The target was the bacterial large ribosomal subunit protein bL12.

Target sequence: MSVLDLNDLVKFLEKKFGVSAAAVAVAAPGAAAAGEEKTAFTVELTDGGATKIAVIKVVKEALALGLKEAKDLVDGAPKVLKEGMKKEEAEDLKKKIEGAGGKVTLK

Starting nanobody, numbered sequentially along the chain: QWQLVESGGGLVQAGGSLRLSCTASGFVPSIDMMGWYRQTAGNEREWVAFIDTGLDTLYADSVKGRFTISRDNAKNTVYLQMNSLKPEDTAVYYCAAMLPGDRGFSWGQGTPVTVSS

In silico complex, binder last:
């Protein structure tokens, strides 16, 4: 028995002990909405913030745009910035924009 | 380490002109945006003008048409040409540099500009 990675260990434990790793999460049955698991997100800038400069910088970097193009997007809020983003990337962009003083809706 | 070194401030009569400059010196990282904020007595700093490495510019509405920002990427230097100065332009002007991503934001020490009526 040489090496197991984390995913194989989970499957081994499920088989050997007759429990599912998902069963560990059943403690909150009233949470509801557990069945929906989005794989693609649309990031919408809803407000560019009071000063806009930091939000423009974040948008410029995230979308690989020129400064003028990024400014036009931020000035045009509410505006869809990007569609089809993975959850992690969309949440990271949201955090960066909100840290810069903007407001974002993930859809 | 690296730092921003400002120059060009001073006292000028209304309607006059000043040119501010700011150079990043030392072990200078890549700088995405350079520009200027200003602070009047009793108020928060407000942005004035910014320019990126591609020479695209942004201006605050209060200075559009009167101020011109420019940049020499080879020298890591930003300039602010301030024309048709007004007493309300009196402030301490701070050079600012924004690094790519979340790697930071840096200020100069500030250069005072006084516009007499």
């Amino acid at each position: 028995m040489s090496v197991l990675d984390l995913n194989d260990l989970v499957k081994f434990l499920e088989k050997k002990f007759g429990v599912s790793a998902a069963a560990v999460a059943v403690a909150a049955p009233g949470a509801a909405a557990a069945g929906e698991e989005k794989t693609a997100f649309t990031v919408e800038l809803t407000d560019g913030g009071a000063t806009k400069i930091a939000v423009i910088k974040v948008v410029k970097e995230a979308l690989a745009l020129g400064l003028k193009e990024a400014k036009d997007l931020v000035d045009g809020a509410p505006k869809v910035l990007k569609e089809g983003m993975k959850k992690e990337e969309a949440e990271d962009l949201k955090k960066k924009i909100e840290g810069a003083g903007g407001k974002v809706t993930l859809k | 380490q690296w730092q921003l070194v400002e120059s060009g401030g001073g006292l000028v009569q209304a309607g006059g002109s000043l040119r501010l400059s700011c150079t990043a010196s030392g072990f200078v990282p890549s700088i995405d945006m350079m520009g200027w904020y200003r602070q009047t007595a009793g108020n928060e700093r407000e942005w004035v003008a910014f320019i990126d490495t591609g020479l695209d510019t942004l201006y605050a509405d209060s200075v559009k048409g009167r101020f011109t920002i420019s940049r020499d990427n080879a020298k890591n230097t930003v300039y602010l040409q301030m024309n048709s100065l007004k007493p309300e332009d009196t402030a301490v002007y701070y050079c600012a540099a924004m690094l790519p991503g979340d790697r930071g934001f840096s200020w100069g020490q500030g250069t005072p500009v006084t516009v007499s009526s």

All structures and binding outcomes described here were computed, and none was measured.

## Trial 1: D32E

In the binder's CDR1, D32 formed a salt bridge with target K60 and lay near the like-charged E61. With D32E, computed binding held level, and the starting design remained the parent. The longer side chain reached target K57 for another salt bridge, but binder G101 lost its backbone hydrogen bond to that lysine, so gains and losses may have cancelled.

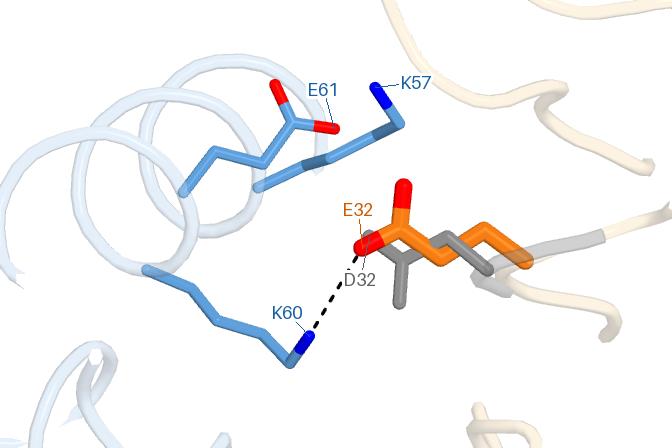
D32E with target K57, K60 and E61, the old side chain in gray, the new in orange and the target residues in blue. In every panel, a dashed line is a polar contact in that particular model; the text goes by what most predictions agree on, which may be fewer bonds.

## Trial 2: V28I

V28I enlarged a CDR1 residue that had no lasting contact with the target. Computed binding was essentially unchanged. Isoleucine also stayed clear of the interface, which probably explains the indifference.

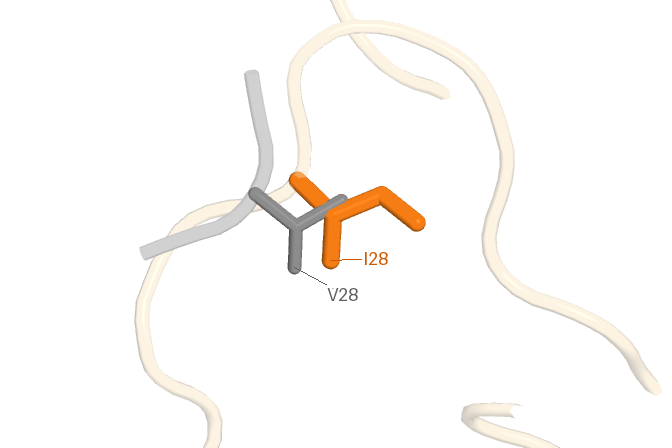
V28I, with no target residue near enough to draw.

## Trial 3: G101N

The backbone of CDR3 residue G101 hydrogen-bonded to target K57 and E61. G101N left computed binding about where it was. Asparagine retained only the backbone bond to E61, and its side chain found no evident partner.

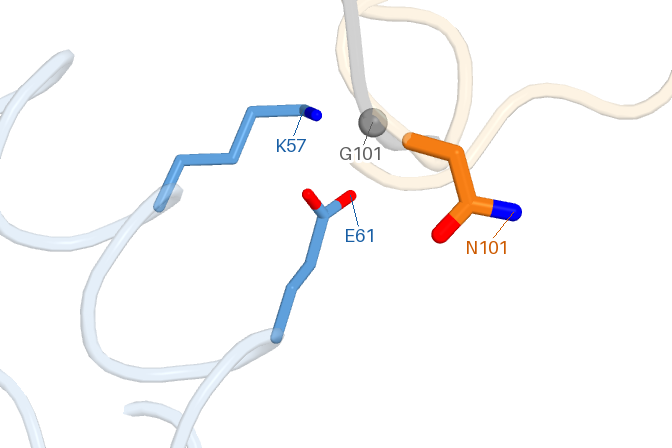
G101N beside target K57 and E61.

## Trial 4: D56L and L99Y

D56 in CDR2 rested against target L67 and hydrogen-bonded to its backbone, while the backbone of CDR3 residue L99 bonded to target K57. When D56L and L99Y were made together, computed binding went down. No reliable pose emerged. Either the loss of a polar group at 56 or the added bulk at 99 could have been responsible.

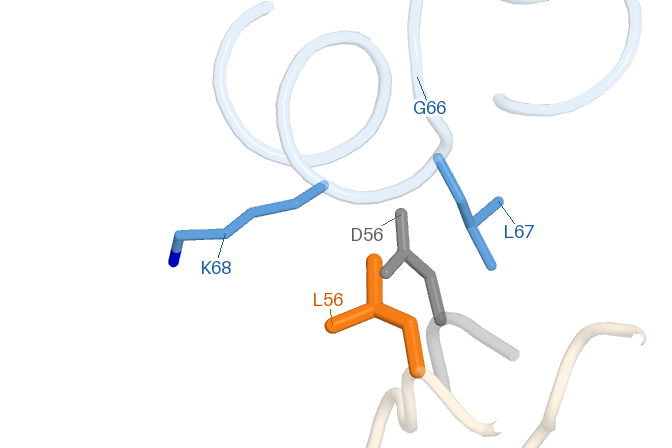
D56L with target G66, L67 and K68.

## Trial 5: R103V

R103V replaced a CDR3 arginine that made no consistent target contact. Computed binding went up, and this variant became the parent. Valine packed against target A100, binder M98 reached target A54, and binder D32 settled against target K57. A backbone bond to K57 also passed from binder G101 to D102. A compact nonpolar group plausibly suited the alanine surface better than a long cation near a lysine-rich site.

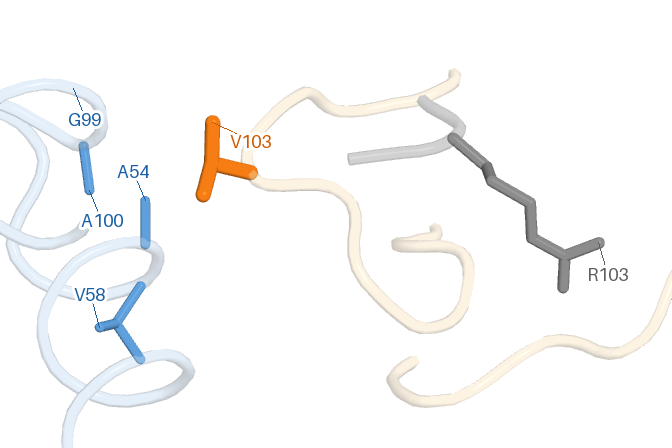
R103V with target A54, V58, G99 and A100, the old binder superimposed on the new pose.

## Trial 6: M33D

M33 in CDR1 lay against target K57 and L67. M33D sent computed binding sharply down, and the complex could not be modelled with confidence. Methionine can cover both leucine and the hydrocarbon stem of lysine, whereas a short carboxylate probably gave up that packing and was costly to bury.

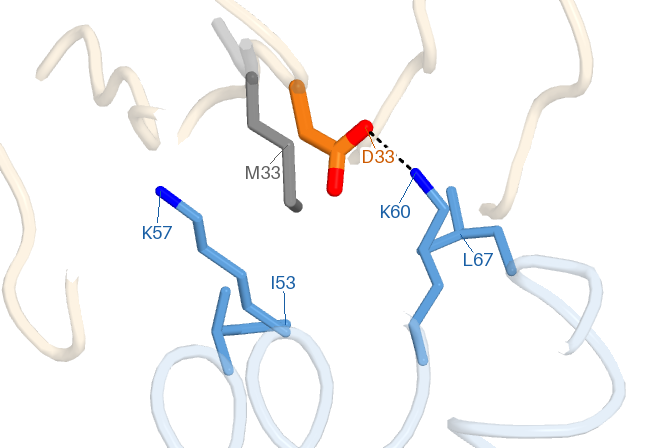
M33D among target I53, K57, K60 and L67.

## Trial 7: M33F and M98P

This trial paired M33F, at the contact with target K57 and L67, with M98P, where CDR3 touched target A54 and K57. Computed binding went down. F33 kept its partners and added target I53, but P98 lost A54, and binder L58 lost target I56. A rigid ring at either position might have disturbed the fit; this trial alone could not separate them.

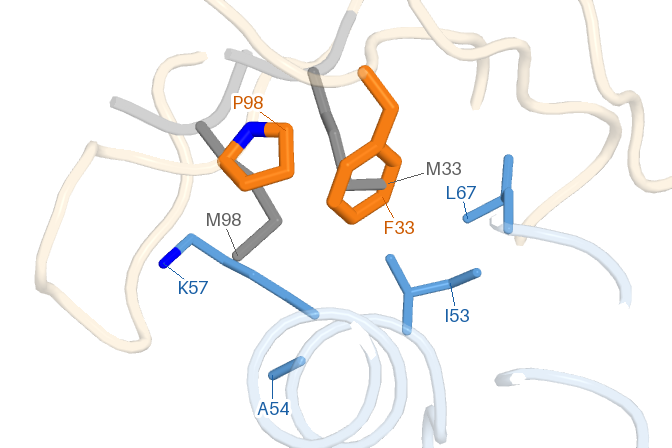
M33F and M98P with target I53, A54, K57 and L67.

## Trial 8: L58F

CDR2 residue L58 nestled among target I56, L67 and K71. After L58F, computed binding went far down. There was no dependable pose to inspect, but the site may have been too tight for a broad, flat ring, however hydrophobic.

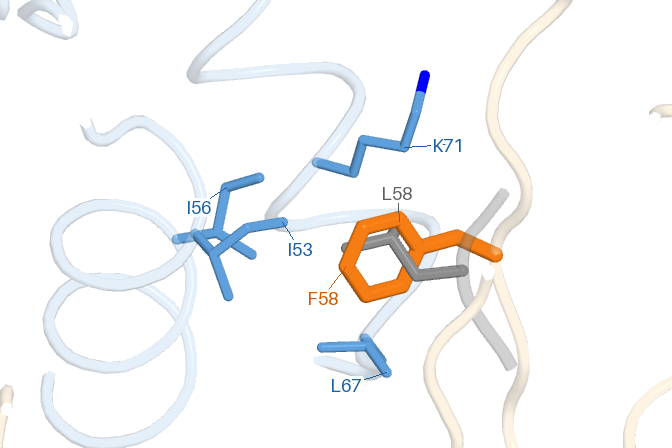
L58F with target I53, I56, L67 and K71.

## Trial 9: G101D

In the current parent, binder G101 only grazed target K57 and E61. G101D made little difference to computed binding. The new carboxylate lay near the like-charged E61, apparently at little cost, perhaps because water screened the repulsion.

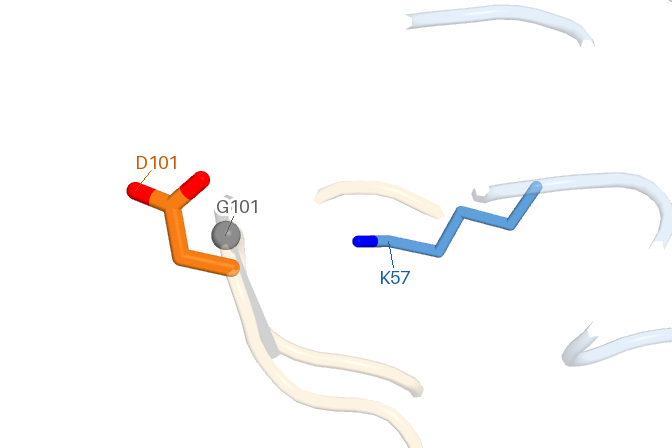
G101D beside target K57.

## Trial 10: D52Y

D52Y altered a CDR2 aspartate that leaned on target K60. Computed binding went down. Tyrosine still touched K60 and even hydrogen-bonded to it, but binder M33 lost target L67. The new bond may not have repaid the lost packing and the removal of a negative charge beside lysine.

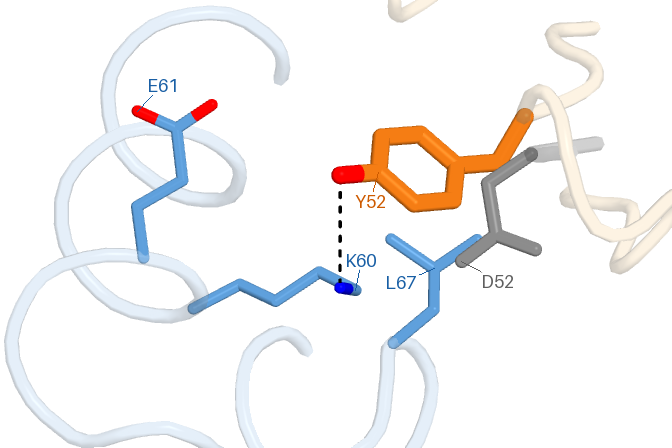
D52Y with target K60, E61 and L67.

## Trial 11: T57A and G101H

T57A and G101H changed two marginal contacts: CDR2 residue T57 brushed target L67, and G101 brushed target K57 and E61. Computed binding went up, and both mutations joined R103V in the parent. H101 made a backbone hydrogen bond to E61, A57 lightly touched target K68, and binder L58 gained packing against K68. Either loop may have seated better, and neither mutation was tested alone.

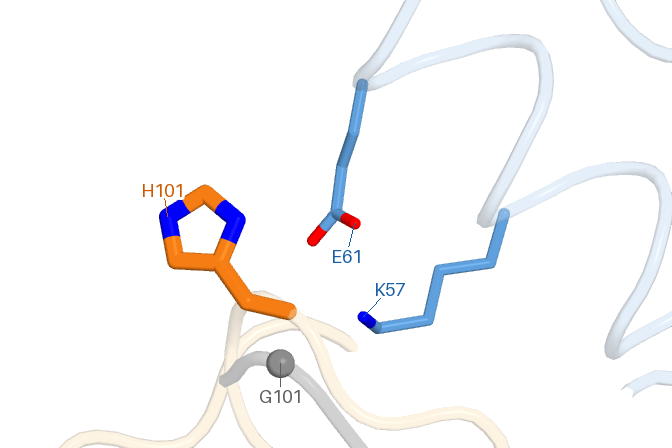
G101H beside target K57 and E61.

## Trial 12: M98P

M98P was next made by itself, at the binder's contact with target A54 and K57. Computed binding stayed about the same. Proline kept only K57, and binder D32 lost its salt bridge to that lysine. Possibly in compensation, D32 no longer sat close to target E61, and binder V103 reached target G99. This tolerance suggests that M33F caused the decline in trial 7, although the parents differed.

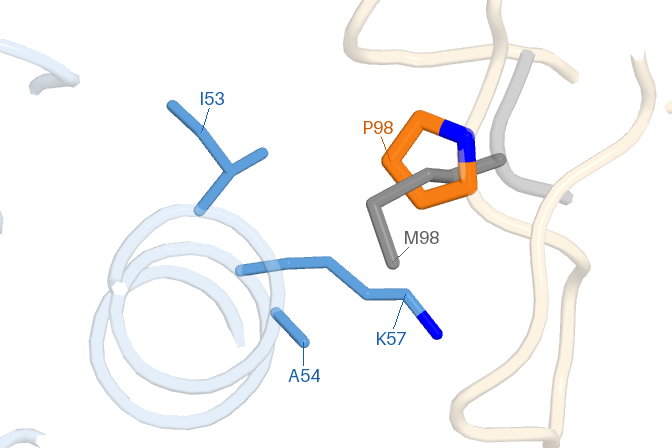
M98P with target I53, A54 and K57.

## Trial 13: M98W

M98W put a much larger side chain at the same contact with target A54 and K57. Computed binding went down steeply. Tryptophan retained both partners, yet binder D32, L58 and V103 lost their packing against target K57, K68 and A100, respectively. Such scattered losses suggest that the indole shifted the whole interface.

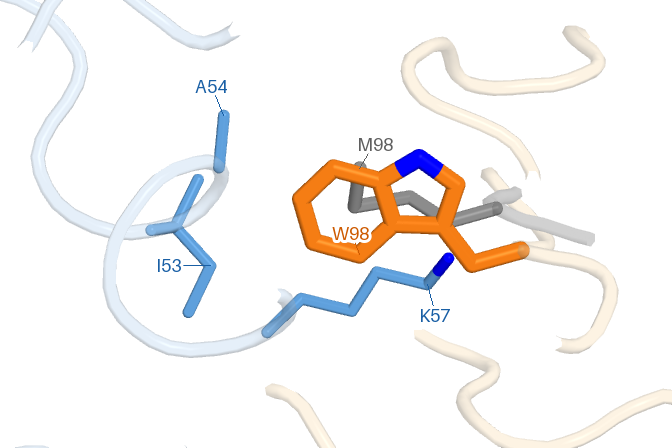
M98W with target I53, A54 and K57.

## Trial 14: D32L and F50M

Binder D32 formed salt bridges with target K57 and K60, close to E61, and F50 in CDR2 covered target I53. Combining D32L with F50M produced no clear change in computed binding. L32 packed against K57 and E61, M50 held I53, and binder framework residue W47 lost target K71. Nonpolar contact and relief from charge repulsion may have offset the missing salt bridges.

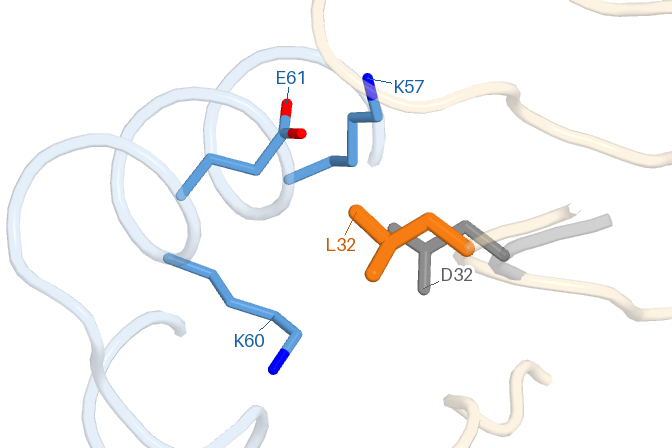
D32L with target K57, K60 and E61.

## Trial 15: F50N

F50N made the binder's contact with target I53 smaller and polar. Computed binding went down. Asparagine still touched I53, and binder W47 lost target K71 just as in trial 14, so the contacts alone did not explain the difference. An amide was presumably a poorer cover for isoleucine than phenylalanine or methionine.

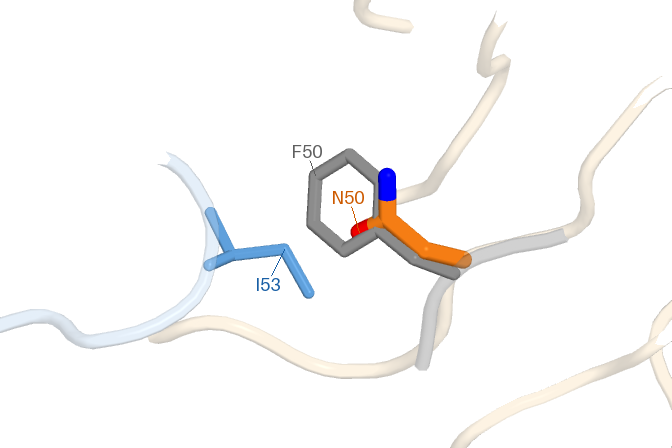
F50N beside target I53.

## Trial 16: L58I

Binder L58 now touched target I56, L67, K68 and K71. With L58I, computed binding went up, and the mutation was carried forward. Isoleucine gave up I56 but kept the others, while binder D56 gained hydrogen bonds to the backbone of L67 and K68. Moving the branch point without adding volume probably let CDR2 sit more favorably against this helix.

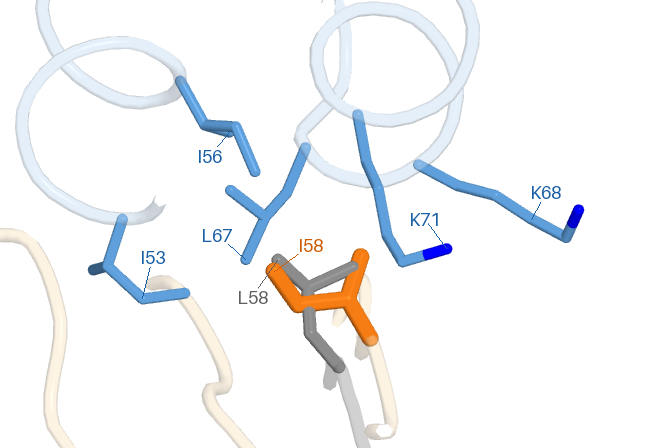
L58I among target I53, I56, L67, K68 and K71.

## Trial 17: M98P and D102G

In CDR3, M98 touched target A54 and K57, and the backbone of D102 bonded to K57. M98P with D102G left computed binding roughly level, and the parent was retained. P98 kept only K57, G102 scarcely reached it, and binder D32 moved out of contact with both K57 and target E61. Reduced repulsion may have helped, but the contacts did not fully explain the tolerance.

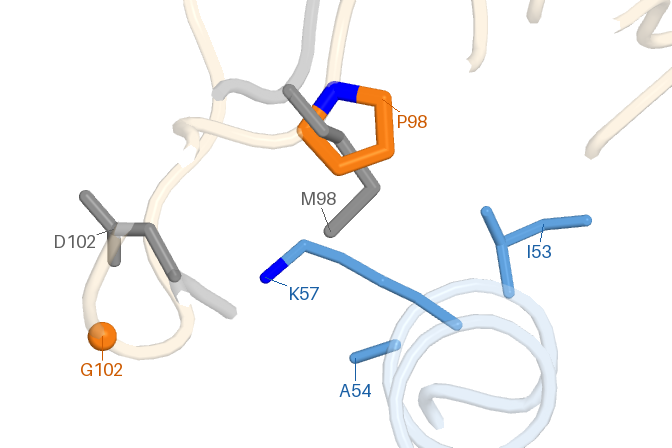
M98P and D102G with target I53, A54 and K57.

## What the predictions favor

The best design came from trial 16 and carried T57A, L58I, G101H and R103V. Its computed binding was far above that of the starting nanobody, and its interface was modelled with confidence.

Final sequence: QWQLVESGGGLVQAGGSLRLSCTASGFVPSIDMMGWYRQTAGNEREWVAFIDTGLDAIYADSVKGRFTISRDNAKNTVYLQMNSLKPEDTAVYYCAAMLPHDVGFSWGQGTPVTVSS

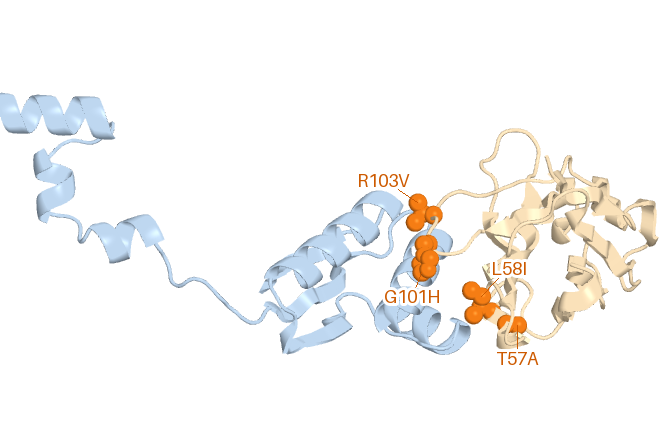
The final complex, with the target in pale blue, the binder in pale orange and the side chains that differ from the start as orange spheres.

The predictions favor a binder that covers target I53, L67 and the neighboring lysine stems with closely fitting nonpolar groups. That means methionine at binder position 33, phenylalanine or perhaps methionine at 50, and isoleucine at 58, with W47 and F105 also lying against I53. At 103, they prefer valine, against target A100, to arginine.

Around this patch, the favored polar contacts run from binder D56 to the backbone of target L67 and K68, and from the CDR3 backbone to target K57 and E61. Aspartate is preferred to tyrosine at binder position 52, beside target K60. Binder A57 and H101 are supported only as a pair, while positions 28, 32 and 101 appear tolerant.

The changes to avoid are a charge at 33, a small polar group at 50, the D56L and L99Y combination, and aromatic bulk at 52, 58, 98 and probably 33. On this surface, predicted binding appeared to depend more on the shape of a side chain than on added hydrophobic bulk or an extra salt bridge.